Side-chain requirements for an antibody against a DUF4288 protein

The DUF4288 domain-containing protein from Bacillales, shown here as what may be a single domain, presents a site where aromatic and aliphatic side chains lie among charged ones. An antibody Fv must cover the nonpolar surface while compensating polar groups for the water they lose. Nothing here rests on measurement; all structures and outcomes are predictions.

Target: MRWEEVREQFPNEWIVCEALKSRSEEGYWLVDEVAVIDRFDDSAVAMKRYYELHREQPYREYGFFHTSREKLELREKWAGVRGPR

Starting design: VH: QVELVQSGAEVKKPGESLKISCKGSGYSITDDIIGWVRQAPGKGLEWMGIIFPEGGDTRYSPSFQGQVTISADKSISTAYLQWSSLKASDTAMYYCARTPMGRAGLAFLYWGQGTLVTVSS VL: DIALTQPASVSGSPGQSITISCTGTSSDVIDDDYISWYQQHPGKAPKLMIYEVSFRPSGVSNRFSGSKSGNTASLTISGLQAEDEADYYCSSLGLWEVGWVFGGGTKLTVL

The predicted pose of the binder on its target:
């Protein structure tokens, strides 16, 4: 679904999702389309659900967002490398 | 350069109210989860709570629930920490800190410079 | 009660490697996957050095590395330099109802 469609269908909710169409531009992660995984009215429950998904499959593009957000244009600040072993 | 700029040091008396601020510079705070962290003189770091500015939700550490109020004004990219009645034990450095919204690494990546609050008779 | 125990102090000479430990309480489950490390110089705000056990943010030297074994996380600083002298805090996302927990801090002295 496009994010605007998610907002229209699920107003005022926390959405746990996977990015289907996204890109990185100049330190921003831009997400156009998502697969909705879960919906919550509580931010902590949504964050916990995202955390569980990310832990299990850390390379998949999961996110959690409130539908009050008009666009998914997010600063990408976690670029780094694992320490040497 | 992205910065969190906090309001200046405060000297207060017990029983007075206080509201300190944390302003995002060069970005919107709706891109982040904003947290508040206390450091008493010569002591360690203590997490106080967070705000999700885009949804308006707050979560407090059990130790600080009912002791402070966390809020935000998205139109000016500013988060707040507020006391209705200060105690001498509230003397500490207070930091605001942020983690990116939506793909949180669940760590505080950027920190404000801190606000020193001194509460004494 | 959820707590993270760190040594109060560690020391090393320039060029050495040192390790700072962070151990959760034996009766509590700490989420070992969301361990982070912060450096704090006197009078300065904390700086994130390591997140998710072993990832470095952009701009953090590769001399800093993180690992875990069992209920203990470790921060290792190789090629120790004078500017590494600071306080170091580990942190974990404890129980979701509790939120973030910080260790008591470790003072690193470079001799």
């Amino acid at each position: 679904m496009r994010w605007e469609e998610v907002r229209e269908q699920f107003p005022n909710e926390w959405i746990v999702c996977e990015a289907l169409k996204s890109r990185s531009e100049e330190g921003y992660w831009l997400v156009d389309e998502v697969a909705v995984i879960d919906r919550f009215d509580d931010s902590a429950v949504a964050m916990k659900r995202y955390y569980e998904l990310h832990r299990e499959q850390p390379y998949r593009e999961y996110g959690f967002f409130h539908t009050s957000r008009e666009k998914l244009e997010l600063r990408e600040k976690w670029a780094g490398v694992r320490g040497p072993r | 350069q992205v910065e969190l700029v906090q309001s200046g040091a405060e000297v207060k008396k017990p029983g007075e109210s206080l509201k300190i601020s944390c302003k995002g510079s060069g970005y919107s705070i709706t891109d982040d989860i904003i947290g508040w962290v206390r450091q008493a003189p010569g002591k360690g770091l203590e997490w106080m709570g967070i705000i999700f500015p885009e949804g308006g939700d707050t979560r407090y550490s059990p130790s600080f629930q009912g002791q402070v109020t966390i809020s935000a004004d998205k139109s000016i990219s500013t988060a707040y920490l507020q006391w209705s009645s200060l105690k001498a034990s509230d003397t500490a450095m207070y930091y605001c800190a942020r983690t990116p919204m939506g793909r949180a690494g669940l760590a505080f990546l950027y920190w404000g410079q801190g606000t020193l609050v001194t509460v004494s008779s | 009660d959820i707590a993270l125990t760190q040594p109060a102090s560690v020391s090393g000479s320039p060029g050495q490697s040192i390790t700072i430990s962070c151990t959760g309480t034996s009766s509590d489950v700490i989420d070992d996957d969301y361990i982070s490390w912060y450096q704090q110089h006197p009078g300065k705000a904390p700086k994130l050095m390591i997140y998710e056990v072993s990832f470095r943010p952009s701009g953090v030297s590769n001399r800093f590395s993180g690992s875990k074994s069992g209920n203990t996380a470790s921060l290792t600083i190789s090629g120790l330099q004078a500017e590494d002298e600071a306080d170091y805090y580990c942190s974990s996302l404890g129980l979701w109802e509790v939120g973030w927990v910080f260790g008591g801090g470790t003072k690193l002295t470079v001799l």

Residues are numbered sequentially along each chain. Each variant is built on and compared with the running best, initially the starting design.

1. The thing to know about heavy-chain R98Y + T99D is that it leaves the predicted interaction about the same. In CDR-H3, Y98 trades a glancing contact with target K77 for one with R75, while D99 forms a salt bridge to K77. The pose shifts and heavy-chain D31 loses its bridge to target R69, perhaps cancelling the gain.

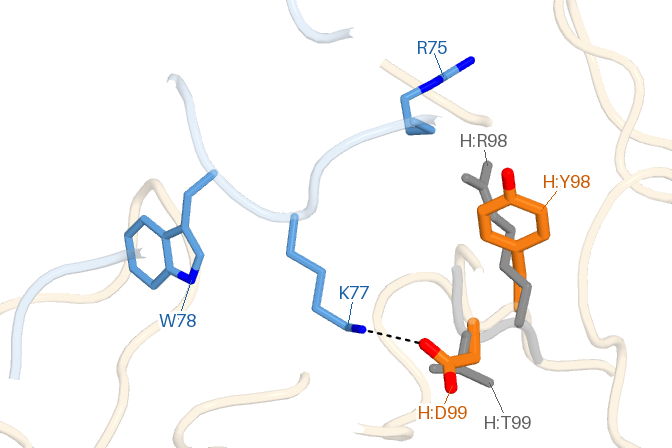
Heavy-chain R98Y + T99D near target R75, K77 and W78, with old side chains gray, new ones orange and target residues blue. Here and below, any dashes link polar atoms that lie close in one sampled model; the text follows the consensus of the predictions, so the two can differ.

2. Heavy-chain D57L + light-chain R56S appears severely detrimental to predicted binding. D57, in CDR-H2, hydrogen-bonds to target W14 and S43, which a leucine side chain cannot do, whereas R56, in CDR-L2, only grazes target A79 to V81. The variant cannot be placed reliably, and this pairing does not separate the mutations.

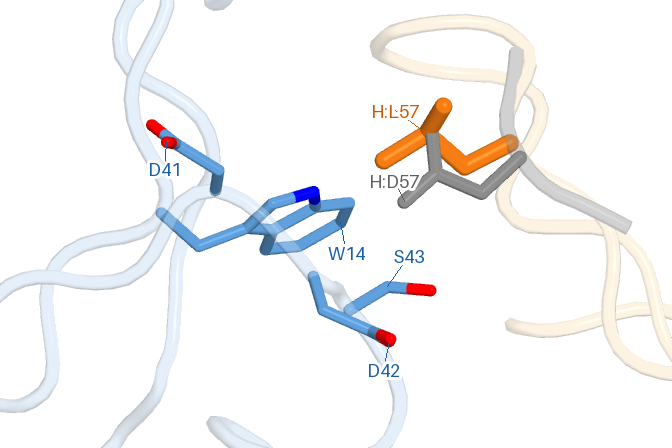
Heavy-chain D57L near target W14, D42 and S43.

3. Probably, heavy-chain R103I leaves the modelled antibody binding about as tightly. This CDR-H3 arginine lies against target W29 and pairs with E76; isoleucine meets target R82 instead. The salt bridge seems dispensable in this setting.

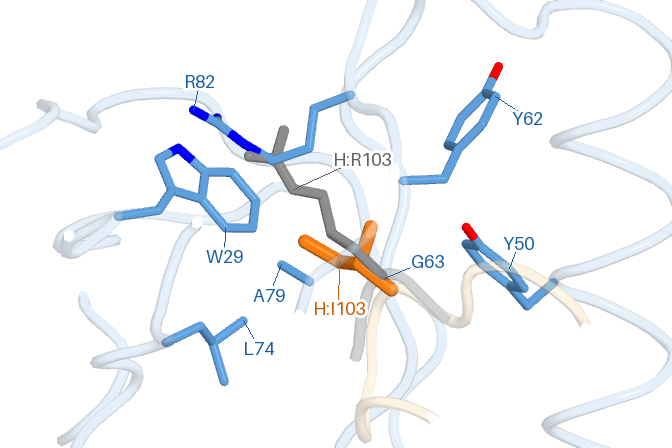
Heavy-chain R103I near target W29, Y50 and R82.

4. Here is the call for heavy-chain D31G + light-chain R56G: predicted binding is flat. CDR-H1 loses its salt bridge to target R69, and light-chain position 56 remains marginal, although neighbouring S58 loses a backbone hydrogen bond to target A79. Neither link seems essential.

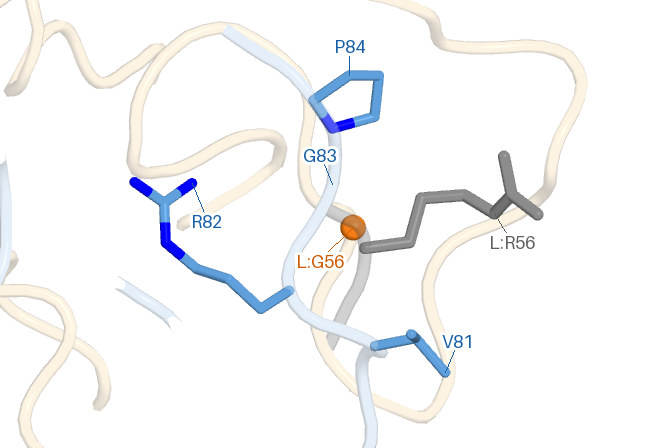
Light-chain R56G near target V81, R82 and G83.

5. The thing to know about light-chain Y34W is that it leaves the computed interaction essentially unchanged. Either ring in CDR-L1 rests against target Y51 and H54. Tryptophan gives up the hydrogen bond to that tyrosine's backbone, but a new salt bridge from light-chain E52 to target R82 may compensate.

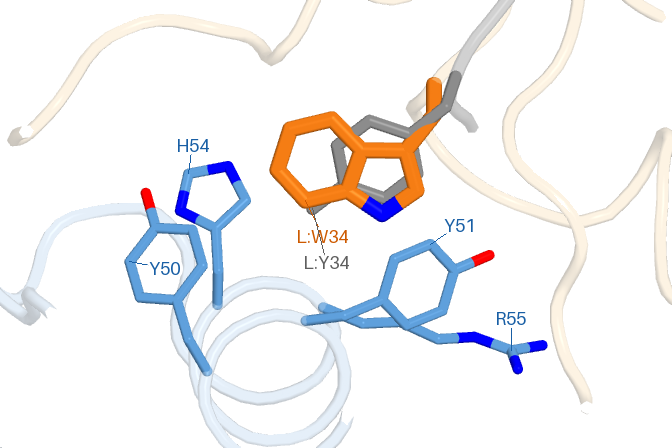
Light-chain Y34W near target Y51, H54 and R55.

6. Heavy-chain G102Y appears beneficial to predicted binding and becomes the running best. Glycine offers only a backbone hydrogen bond to target F64. Tyrosine nestles against target W29, F65 and L74 and hydrogen-bonds to the R75 backbone, while heavy-chain M101 takes over the bond to F64. Covering this nonpolar strand surface with a ring plausibly explains the gain.

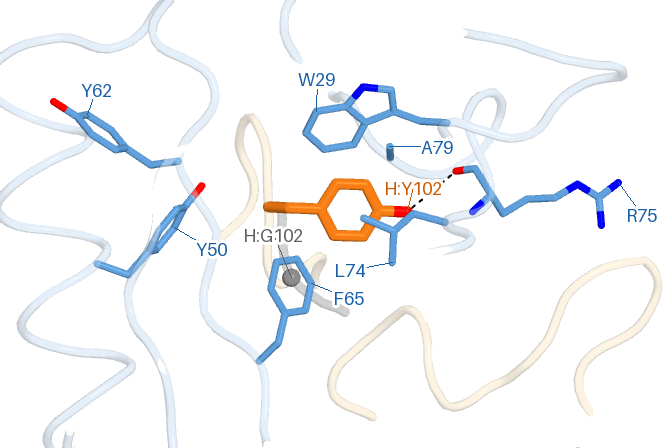
Heavy-chain G102Y near target W29, F65, L74 and R75.

7. Probably, heavy-chain Y102R leaves the modelled antibody binding less tightly. Arginine still reaches target W29 but loses F65, L74 and the bond to R75, and heavy-chain M101 loses its backbone bond to target F64. A flexible, charged side chain seems a poor substitute for the ring.

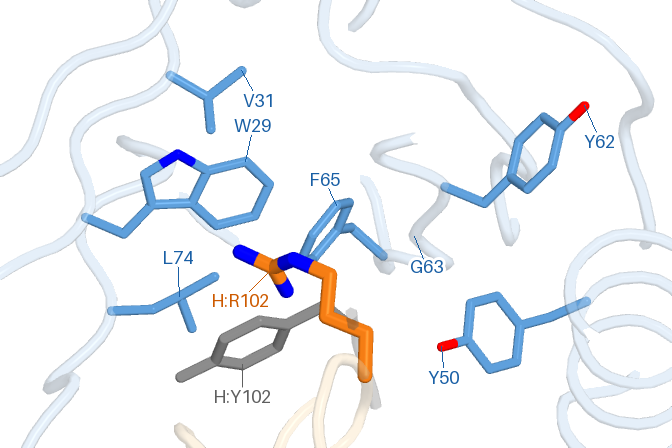
Heavy-chain Y102R near target W29, F65 and L74.

8. Here is the call for heavy-chain I33G + L106F: predicted binding is down. Glycine removes a CDR-H1 contact with target M47, while F106 in CDR-H3 keeps leucine's partners, target M47, Y50 and Y51. Heavy-chain R59 also loses its salt bridge to target D42. Either lost packing or added bulk could be responsible.

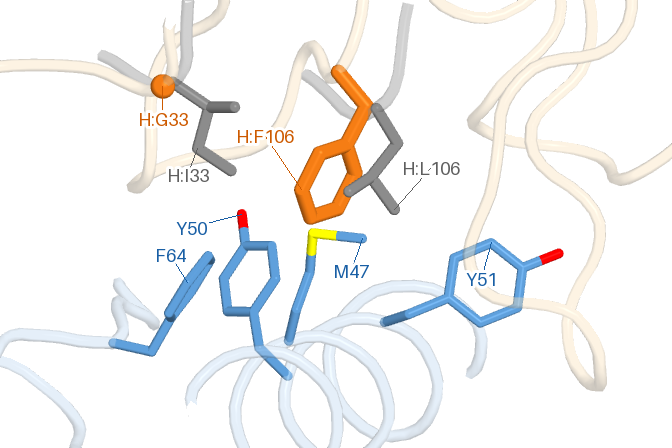
Heavy-chain I33G + L106F near target M47, Y50, Y51 and F64.

9. The thing to know about heavy-chain L106Y + light-chain L95W is that it weakens the predicted interaction. Y106 fails to keep leucine's contacts with target M47, Y50 and Y51. In CDR-L3, W95 loses a backbone hydrogen bond to target K48 and merely brushes R55. One or both larger rings may fit poorly along this helix.

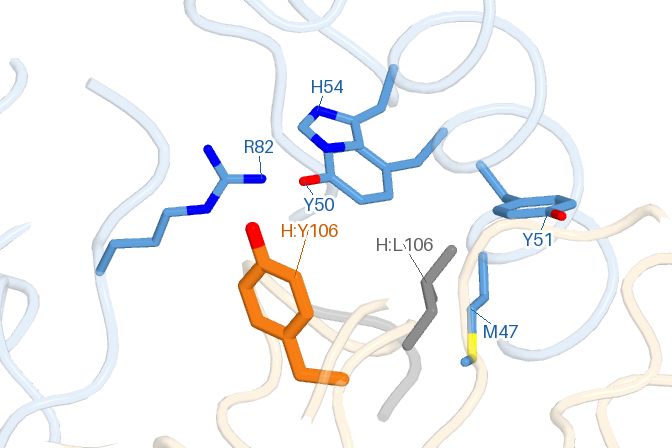
Heavy-chain L106Y near target M47, Y50 and Y51.

10. Heavy-chain D57L alone appears severely detrimental to predicted binding. Aspartate sits against target S43 and hydrogen-bonds to it; with leucine, no reliable binding arrangement emerges. This mutation could therefore account for variant 2, and the polar contact likely anchors CDR-H2.

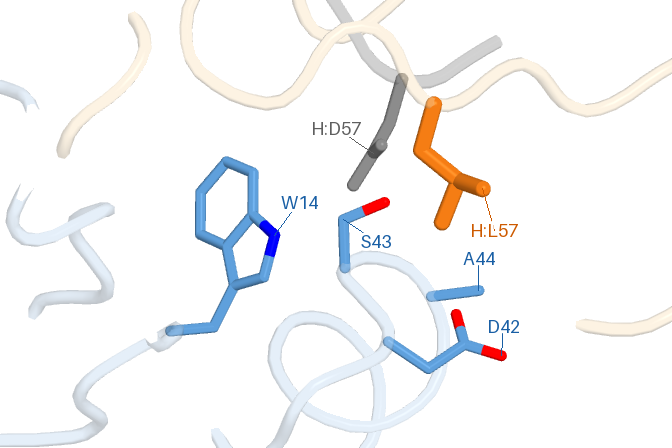
Heavy-chain D57L near target W14, D42, S43 and A44.

11. Probably, heavy-chain A104L leaves the modelled antibody binding just as tightly. This CDR-H3 residue keeps its backbone hydrogen bond to target Y50 and exchanges contact with target R82 for V81. The extra bulk seems tolerated but brings no net benefit.

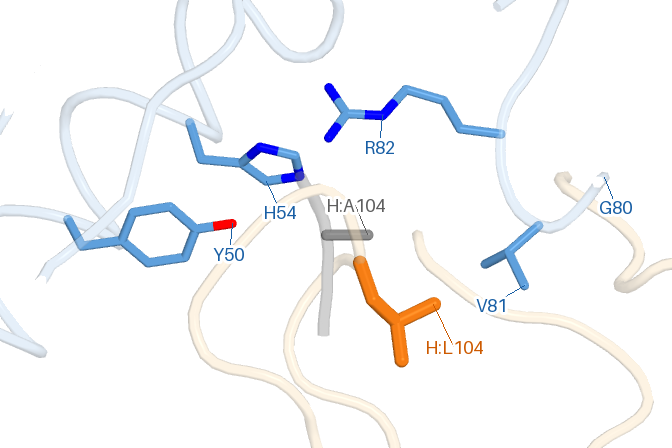
Heavy-chain A104L near target Y50, V81 and R82.

12. Here is the call for heavy-chain M101I + R103G: predicted binding is down. I101 retains target F64 but exchanges W14 for F65. G103 keeps its backbone bonds while losing contact with target W29 and salt bridges to E61 and E76. Arginine is more engaged here than before variant 3 and may now matter more, but either mutation could cause the decline.

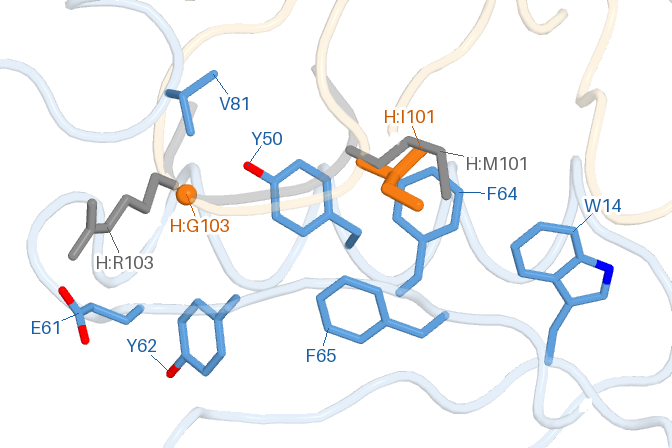
Heavy-chain M101I + R103G near target W14, E61, F64 and F65.

13. The thing to know about heavy-chain A104G + L109N is that it strengthens the predicted interaction, and both mutations join the running best. G104 gives up contact with target R82, but its backbone now hydrogen-bonds to H54 as well as Y50. Later in CDR-H3, N109 settles against target V81, which leucine only skims. A closer-fitting loop is plausible, though neither mutation is isolated.

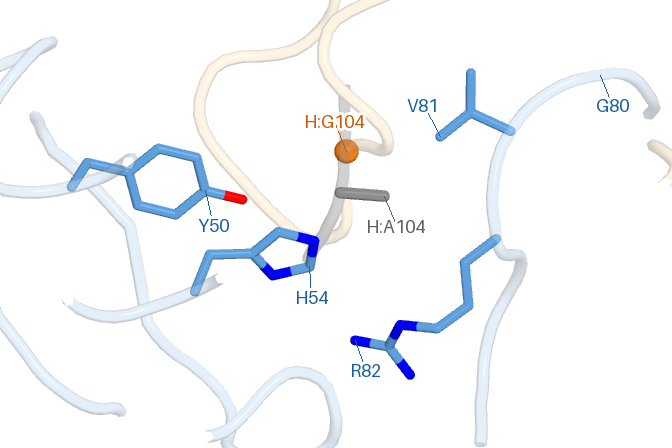
Heavy-chain A104G near target Y50, H54 and R82.

14. Heavy-chain Y102L + R103G appears severely detrimental to predicted binding. Leucine still meets target W29, F65 and L74 but lacks the hydrogen bond to R75, and glycine again forfeits the bridges to target E61 and E76. Removing neighbouring polar contacts together may leave CDR-H3 poorly secured.

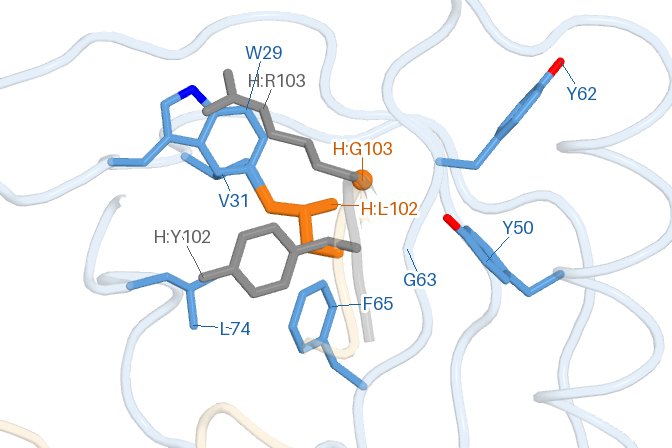
Heavy-chain Y102L + R103G near target W29, Y62, F65 and L74.

15. Probably, heavy-chain L106G + light-chain D32Y leaves the modelled antibody binding far more tightly, and it becomes the running best. L106 lies against target Y50 and Y51, whereas glycine scarcely reaches Y51; neither residue at position 32 in CDR-L1 makes a lasting contact. Heavy-chain P53 and Y110 gain contacts with target W14 and K77 respectively, but others disappear. Relief of crowding is conceivable, yet the contacts do not explain so large a gain.

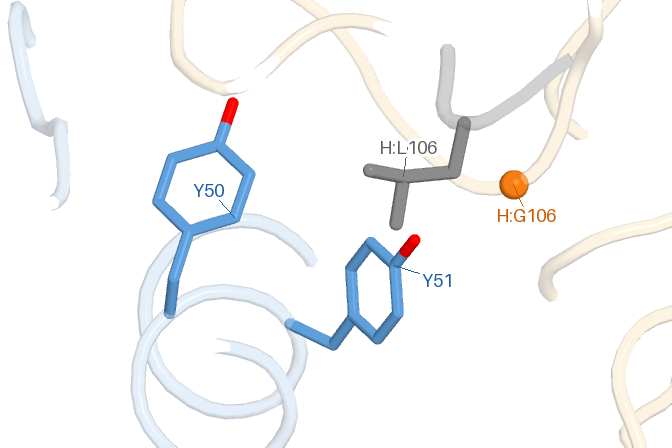
Heavy-chain L106G near target Y50 and Y51.

The best design overall is variant 15, carrying heavy-chain G102Y + A104G + L106G + L109N and light-chain D32Y. Its interface is confidently modelled, and its predicted binding is far better than that of the starting design.

Final design: VH: QVELVQSGAEVKKPGESLKISCKGSGYSITDDIIGWVRQAPGKGLEWMGIIFPEGGDTRYSPSFQGQVTISADKSISTAYLQWSSLKASDTAMYYCARTPMYRGGGAFNYWGQGTLVTVSS VL: DIALTQPASVSGSPGQSITISCTGTSSDVIDYDYISWYQQHPGKAPKLMIYEVSFRPSGVSNRFSGSKSGNTASLTISGLQAEDEADYYCSSLGLWEVGWVFGGGTKLTVL

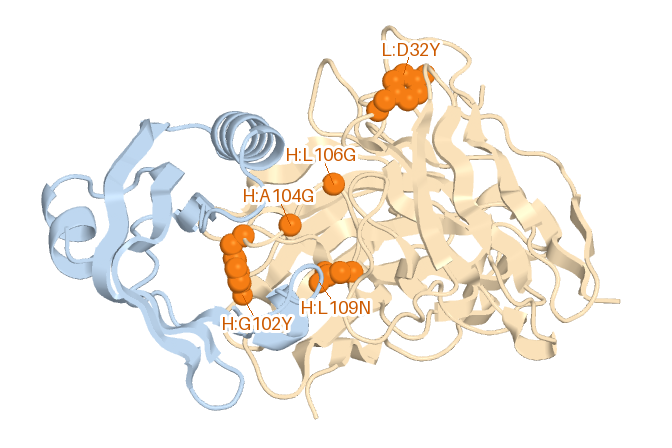
The final complex, with the target pale blue, the binder pale orange and side chains that differ from the start as orange spheres.

The predictions favor an interface carried by CDR-H2 and CDR-H3. The clearest preferences are a hydrogen-bonding aspartate at heavy-chain 57, facing target S43, and a tyrosine at heavy-chain 102, covering target W29, F65 and L74 while bonding to the R75 backbone. Paired mutations give less direct support for keeping heavy-chain M101 against target W14 and F64, heavy-chain R103 beside target E61 and E76, and heavy-chain I33 against target M47. Glycines at heavy-chain 104 and 106 are favored in company with heavy-chain N109 and light-chain Y32, respectively. The predictions argue against leucine at heavy-chain 57, arginine at heavy-chain 102 and, more tentatively, aromatic bulk at heavy-chain 106.